Researcher: A binder here must cover exposed hydrophobic groups that lie among arginines and acidic side chains, across helices and loops. The target is large ribosomal subunit protein bL17 from the Terrabacteria group, and the binder is a 71-residue minibinder.

Target: MKNRKLGRDSAHRKALLRNMATSLIVHGRIETTEKKAYELRSYADKLVTLAKRGDLHARRQAAAIVFNVVADEKTGQTALQKLFDEVGPRYADRNGGYTRVIKAEKRRGDAADMAYIEFV

Starting design: DKLSKEEKEELAIEFFFRMLALAYKYFIYRLREARKEGASGKEFEKIKRDYKADVVIIKELFKKEMKKINQ

Modelled complex:
Amino acid sequence: MKNRKLGRDSAHRKALLRNMATSLIVHGRIETTEKKAYELRSYADKLVTLAKRGDLHARRQAAAIVFNVVADEKTGQTALQKLFDEVGPRYADRNGGYTRVIKAEKRRGDAADMAYIEFV
Amino acid sequence: DKLSKEEKEELAIEFFFRMLALAYKYFIYRLREARKEGASGKEFEKIKRDYKADVVIIKELFKKEMKKINQ
């Protein structure tokens, strides 16, 4: 039972996390719930590791996660290109710990613990 | 979700060519910046390899989308 339900819910949750990972690459920092920010760290670590390799196989793997959207309209740079051209080189000499989660003030009314996740 | 198969195909084709145009635009941008910086031949070769990889990925994503529409 769990696996069947998790399969459908996992697809929707995966799409949400993919959008968040894409936004993180494009903007460098996003706000979300604390729980989602920590979950996103795993995706971000994987993406930076792929970006540091930079070969075609790594680009294929990253393309399965990062949506192909524009990051900079002036240059034509996409989110995937930004990942490989800017994010990967930034962390060439670092092994892990590519993001930090910073607690944000709670929003009135919904009591959700909010946080920022950003590249260090 | 209420788009016909034909409308989905038209949007996918339009997106594909838009992504190819953006990849070329970015490639030209990188060449110009590398020339301004006095970059080495190695950097120009990397820019060309990256562009070729971008085109491959765009084509693969398009093929996957068309297969999905036709299922």
């Amino acid at each position: 039972m769990k696996n069947r339900k998790l399969g459908r819910d996992s697809a929707h949750r995966k799409a949400l996390l993919r959008n968040m990972a894409t936004s993180l690459i494009v903007h460098g920092r996003i706000e979300t719930t604390e729980k989602k920010a920590y979950e996103l760290r795993s995706y971000a670590d994987k993406l930076v590791t792929l970006a540091k390799r930079g070969d075609l196989h790594a680009r294929r793997q990253a393309a399965a996660i990062v949506f192909n959207v524009v990051a900079d309209e002036k240059t034509g740079q996409t989110a995937l290109q930004k990942l490989f051209d800017e994010v990967g080189p930034r962390y060439a000499d670092r092994n892990g710990g590519y993001t930090r989660v910073i607690k944000a003030e709670k929003r009135r009314g919904d009591a959700a613990d909010m946080a920022y996740i950003e590249f260090v | 979700d209420k788009l016909s198969k034909e409308e989905k195909e038209e949007l996918a084709i339009e997106f594909f060519f838009r992504m190819l145009a953006l990849a070329y635009k970015y490639f030209i941008y990188r060449l110009r910046e590398a020339r301004k910086e006095g970059a080495s031949g190695k950097e120009f070769e990397k820019i060309k390899r990256d562009y070729k990889a971008d085109v491959v990925i765009i084509k693969e994503l398009f093929k996957k989308e068309m297969k999905k529409i036709n299922q």

Modeller: Every structure and outcome here is a computed prediction, not a measurement. Binder helix 1 lies along the target's loop around T75 and reaches its D85, while binder helix 2 faces target L56, R59, R60 and Q81.

Researcher: On helix 2, binder V56 rests against target L56. Would V56→Q tighten or loosen the grip?

Modeller: Loosen it, by prediction, so the starting sequence remains the working design. Glutamine only grazes target R60, and giving up the nonpolar contact with the leucine is the likely cost.

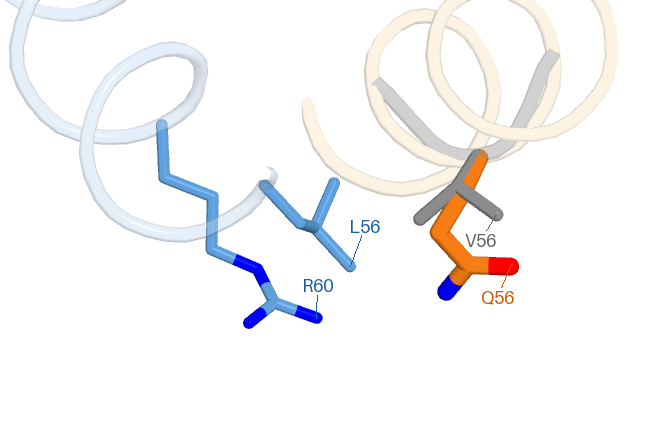
V56→Q beside target L56 and R60, with the old side chain gray, the new one orange and target residues blue. Each close-up shows one of several predicted models, with close polar atoms joined by dashes; the discussion ignores those that don't recur across predictions.

Researcher: On helix 1, binder M19 lies against target N68, while E37 has no steady partner. How would M19→R/E37→N change engagement?

Modeller: It strengthens predicted engagement, and both edits enter the working design. R19 still meets target N68, and N37 makes no lasting contact. The contacts don't explain the gain, and neither edit can be credited alone.

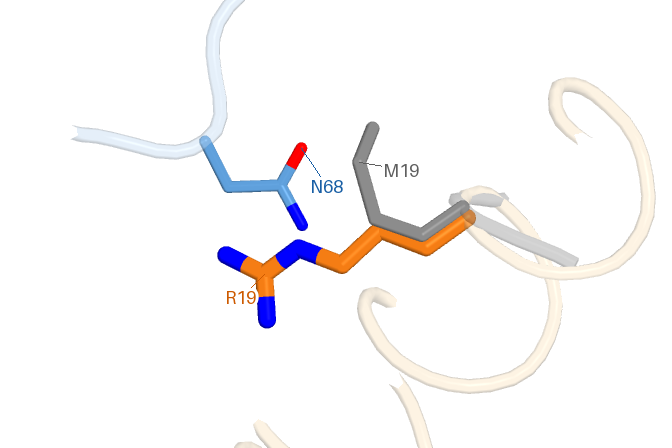
M19→R beside target N68.

Researcher: Binder I57, on helix 2, sits against target R59 and R60. Is complex formation favoured or disfavoured by I57→V?

Modeller: Disfavoured in the prediction, so isoleucine stays. Valine reaches both arginines, but binder D54 stops packing against target Q81. With one carbon fewer, valine probably fills the space less well.

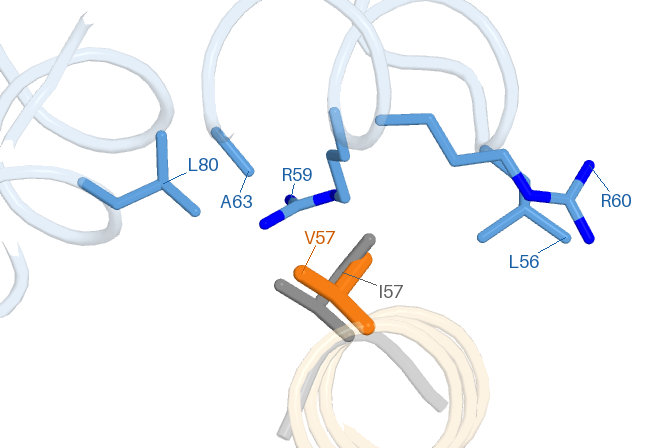
I57→V among target L56, R59, R60, A63 and L80.

Researcher: Does I57→F, beside those same arginines, improve binding, or is it a liability?

Modeller: It's a large predicted liability and is dropped. The binder can no longer be placed reliably. The ring may be too bulky, which together with valine suggests a space sized for isoleucine.

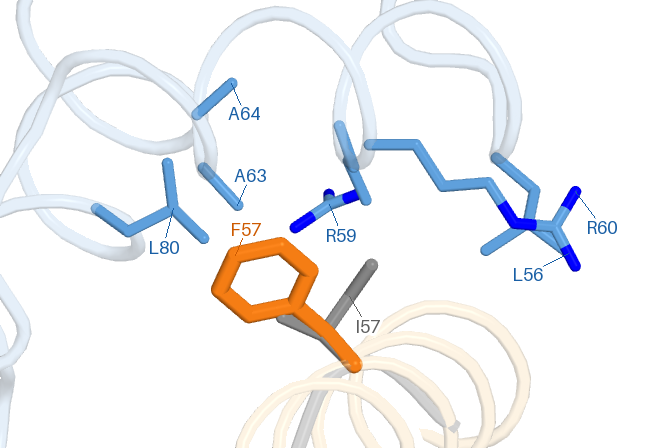
I57→F laid onto the earlier design's pose, near target R59, R60, A63 and L80.

Researcher: On helix 1, binder K25 hydrogen-bonds to the backbone of target E73 and K74, and both K25 and Y29 lean on target T75. Would the K25→L/Y29→N mutant bind weaker or stronger than the working design?

Modeller: Far weaker, the prediction says, so neither edit is kept. L25 still meets target T75, but its side chain cannot donate hydrogen bonds, and N29 hardly reaches the threonine. Either loss could loosen the hold on this loop.

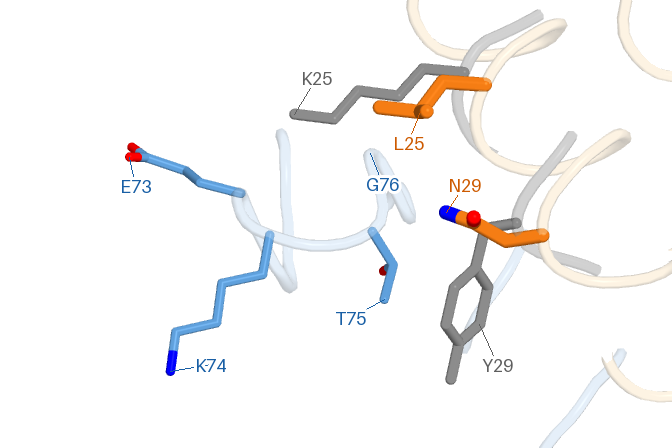
K25→L/Y29→N beside target E73, K74, T75 and G76.

Researcher: Binder A53, on helix 2, only brushes target L56 and R59. Would ordering A53→F give me a better binder?

Modeller: Yes, a better one by prediction, and it becomes the working design. The ring lies against target D55, L56 and R59, probably covering surface that alanine leaves open. The gain comes despite binder D54 losing a salt bridge to target R59.

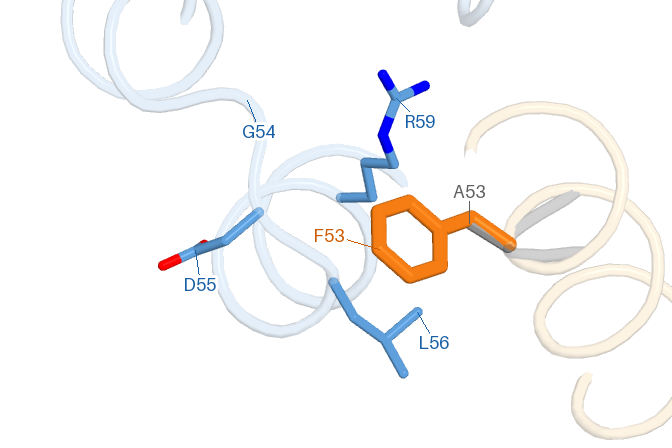
A53→F beside target G54, D55, L56 and R59.

Researcher: F53→L/K63→L replaces that ring and a helix 2 lysine with no steady target contact. Would it tighten or loosen the grip?

Modeller: Loosen it, as modelled, so the working design stands. L53 keeps target L56 and R59 but misses D55, and L63 finds no partner. Binder D54 regains its salt bridge. Reduced coverage is a plausible cause, though the two edits aren't separated.

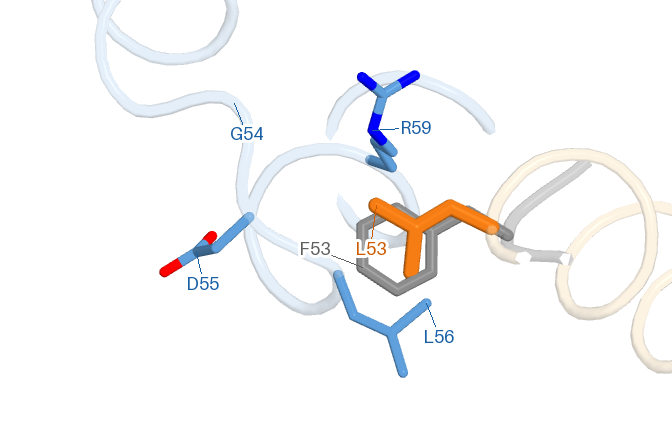
F53→L beside target G54, D55, L56 and R59.

Researcher: How would F53→D change engagement, with an acid replacing the ring against target D55, L56 and R59?

Modeller: It weakens predicted engagement, and F53 stays. Aspartate touches only target L56, and it is binder D54 that pairs with target R59. Alanine, leucine and aspartate together suggest that this position benefits from a broad nonpolar face.

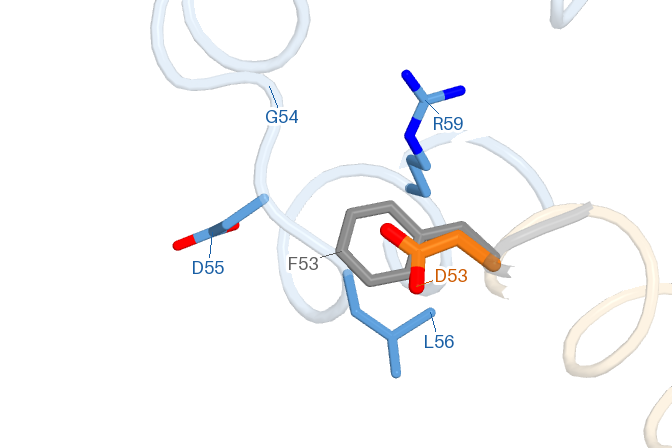
F53→D beside target G54, D55, L56 and R59.

Researcher: Binder D54, on helix 2, rests on target Q81 and hydrogen-bonds to it. Is complex formation favoured or disfavoured by D54→L?

Modeller: Strongly disfavoured in the prediction, so D54 remains. There is no dependable arrangement to inspect. Leucine's side chain can neither accept that hydrogen bond nor offset nearby target R59, which may explain the loss.

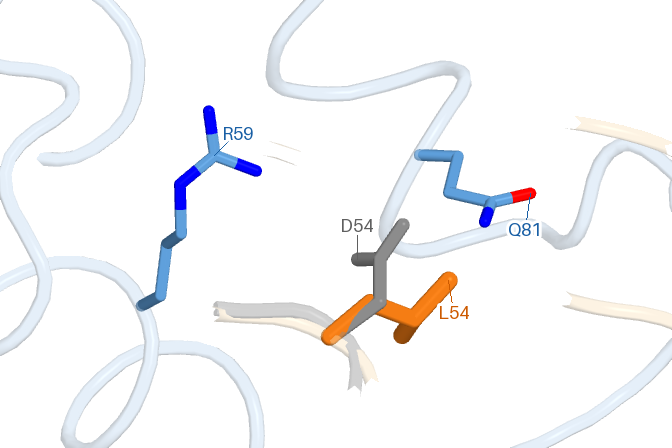
D54→L laid onto the earlier design's pose, near target R59 and Q81.

Researcher: Binder Y26, on helix 1, contacts target T75, G76, Q77, Q81 and D85. It hydrogen-bonds to Q77 and D85 and, backbone to backbone, to T75. Does Y26→R improve binding, or is it a liability?

Modeller: It's a severe liability as computed, and is not kept. Arginine forms a salt bridge with target D85, but the binder shifts, losing contacts with target N68, E73 and T75 and bringing its own D54 near that acidic D85. One charge pair apparently cannot replace the tyrosine's fit.

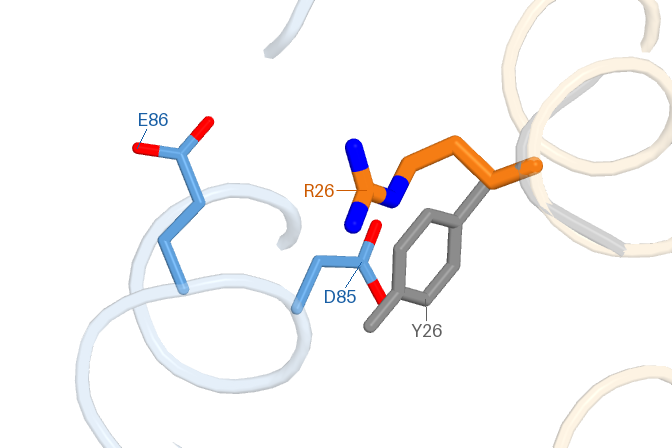
Y26→R near target D85 and E86, with the old binder laid onto the new pose.

Researcher: On helix 2, binder D50 pairs with target R59 but sits near the like charge of target D85. Binder E60 lies against target R60 in a salt bridge. Would D50→Y/E60→D bind weaker or stronger?

Modeller: Stronger, by prediction, and both edits join the working design. Y50 lies against target G54, R59 and F84, while D60 keeps the salt bridge. Binder D54 now pairs with target R59, and binder R30 and I57 gain packing, though I57 leaves target L56 and R19 eases off target N68. Trading charge repulsion for aromatic contact may help, but neither edit is tested alone.

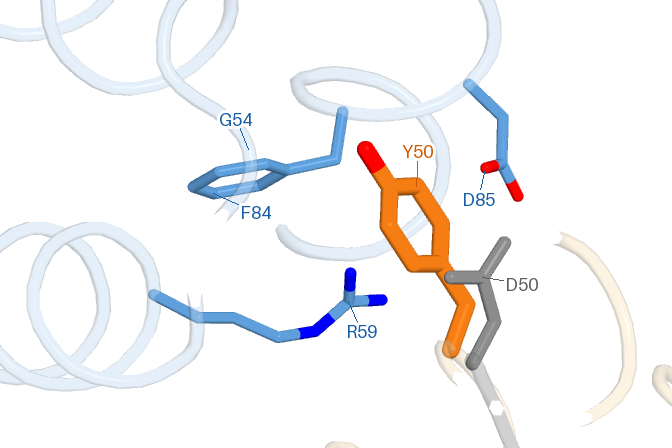
D50→Y among target G54, R59, F84 and D85.

Researcher: Y50→W/D54→L replaces that tyrosine and the aspartate linking target R59 and Q81. Would ordering it give me a better binder?

Modeller: No, a far worse one is expected, so both edits are dropped. No trustworthy placement emerges. D54→L does similar damage alone, so this says little about tryptophan.

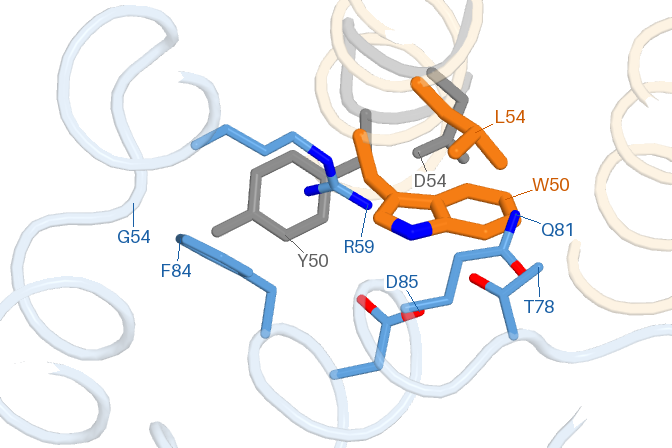
Y50→W/D54→L laid onto the earlier design's pose, near target R59, Q81, F84 and D85.

Researcher: Binder L22, on helix 1, touches target G76, and binder L61, on helix 2, touches target N68. Would L22→E/L61→Q tighten or loosen the grip?

Modeller: Likely neither, as predicted, and the working design is unchanged. E22 has no steady partner and Q61 skims target A63. Binder K25 loses its loop contacts, while R19 settles back on target N68. The contacts don't clearly explain why those losses are tolerated.

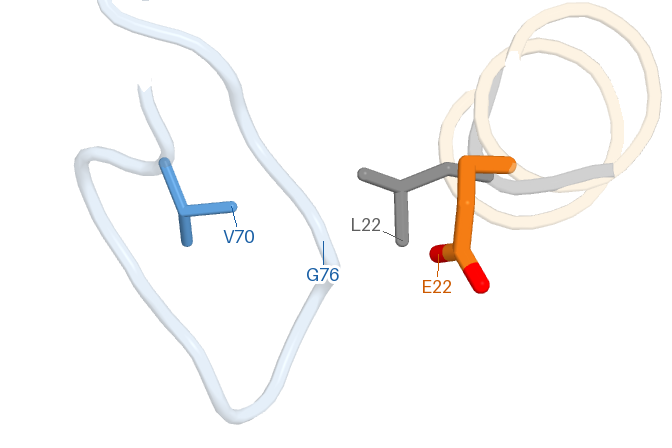
L22→E near target V70 and G76.

Researcher: Binder A23, on helix 1, just reaches target Q81, and Y50 covers target G54, R59 and F84. How would A23→M/Y50→R change engagement?

Modeller: It weakens modelled engagement, so neither is carried forward. M23 packs against target Q81. R50 pairs with target D85 but sits near positive target R59, and binder Y26 and R30 lose packing on D85. Either charge at position 50 seems to meet a repelling neighbour, though methionine may share the blame.

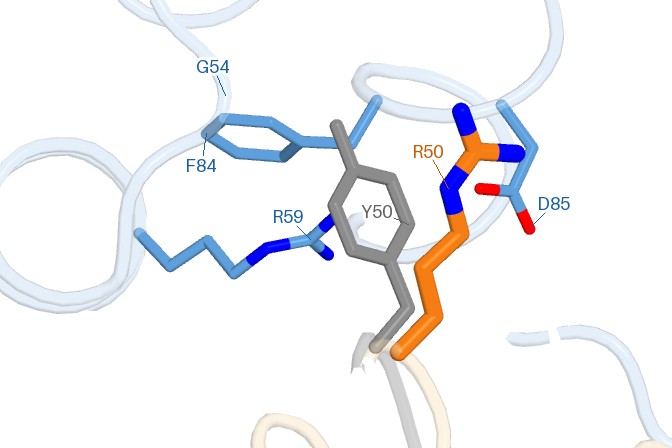
Y50→R among target G54, R59, F84 and D85.

Researcher: Binder R19 and A23 make only glancing contact with target N68 and Q81, respectively. Is complex formation favoured or disfavoured by R19→N/A23→L?

Modeller: Neither; predicted formation is about the same, and the working design stays. N19 hydrogen-bonds to target N68, while L23 still only grazes Q81. Binder Y26 and D54 lose some packing, so small gains and losses may cancel.

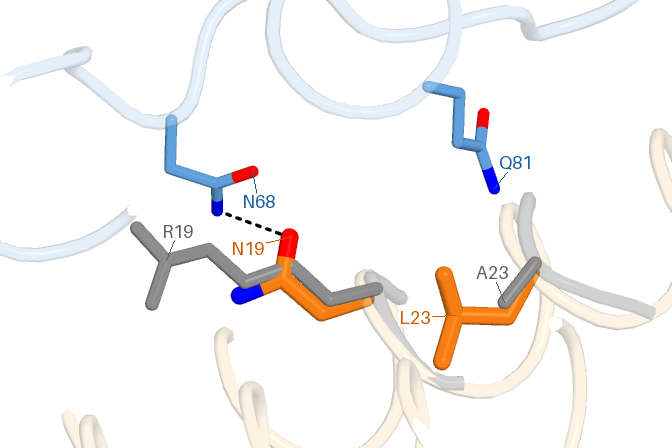
R19→N/A23→L beside target N68 and Q81.

Researcher: Y26→G removes the binder side chain spanning the target's T75 loop, Q81 and D85. Does it improve binding, or is it a liability?

Modeller: It's a major liability in the prediction, so Y26 stays. Glycine scarcely meets target T75, and binder K25 loses its hold on the loop. As with arginine, the likely cause is losing the tyrosine's packing and hydrogen bonds. Glycine may also destabilise the helix.

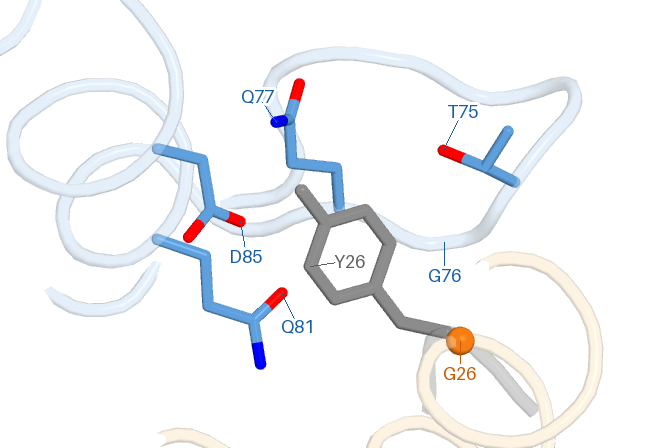
Y26→G beside target T75, G76, Q77, Q81 and D85.

Researcher: Which design is best overall?

Modeller: The one carrying M19→R/E37→N/D50→Y/A53→F/E60→D. It is predicted to bind far better than the start, with a confidently modelled interface.

Final design: DKLSKEEKEELAIEFFFRRLALAYKYFIYRLREARKNGASGKEFEKIKRYYKFDVVIIKDLFKKEMKKINQ

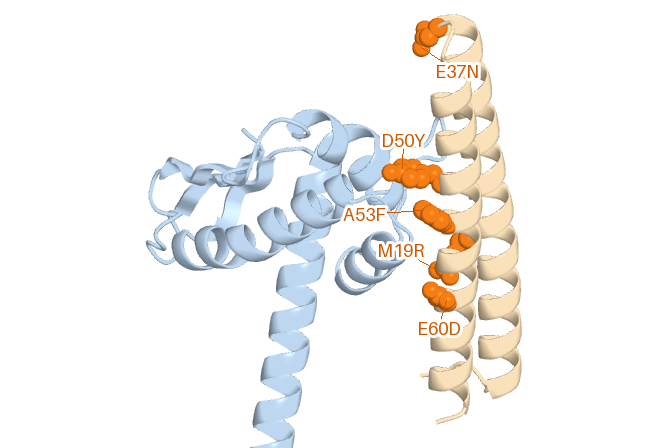
The final complex, with the target pale blue, the binder pale orange and side chains that differ from the start as orange spheres.

Researcher: What does this target want from a binder?

Modeller: On binder helix 1, the predictions favour tyrosine at 26, combining ring packing with hydrogen bonds to target Q77 and D85. Binder K25 and Y29 are favoured as a pair against the loop, and R30 supplies a salt bridge to target D85, though it is never varied.

On helix 2, they favour phenylalanine at 53, aspartate at 54 for target R59 and Q81, nonpolar valine at 56 and isoleucine at 57. Tyrosine at 50 and aspartate at 60 are favoured together, one packing between opposite charges and the other pairing with target R60.

They argue against replacing Y26, making 54 hydrophobic, resizing 57 or putting polar side chains at 53 or 56, and less certainly against charge at 50. Binder positions 19, 22, 23 and 61 appear more forgiving, at least in the combinations tried.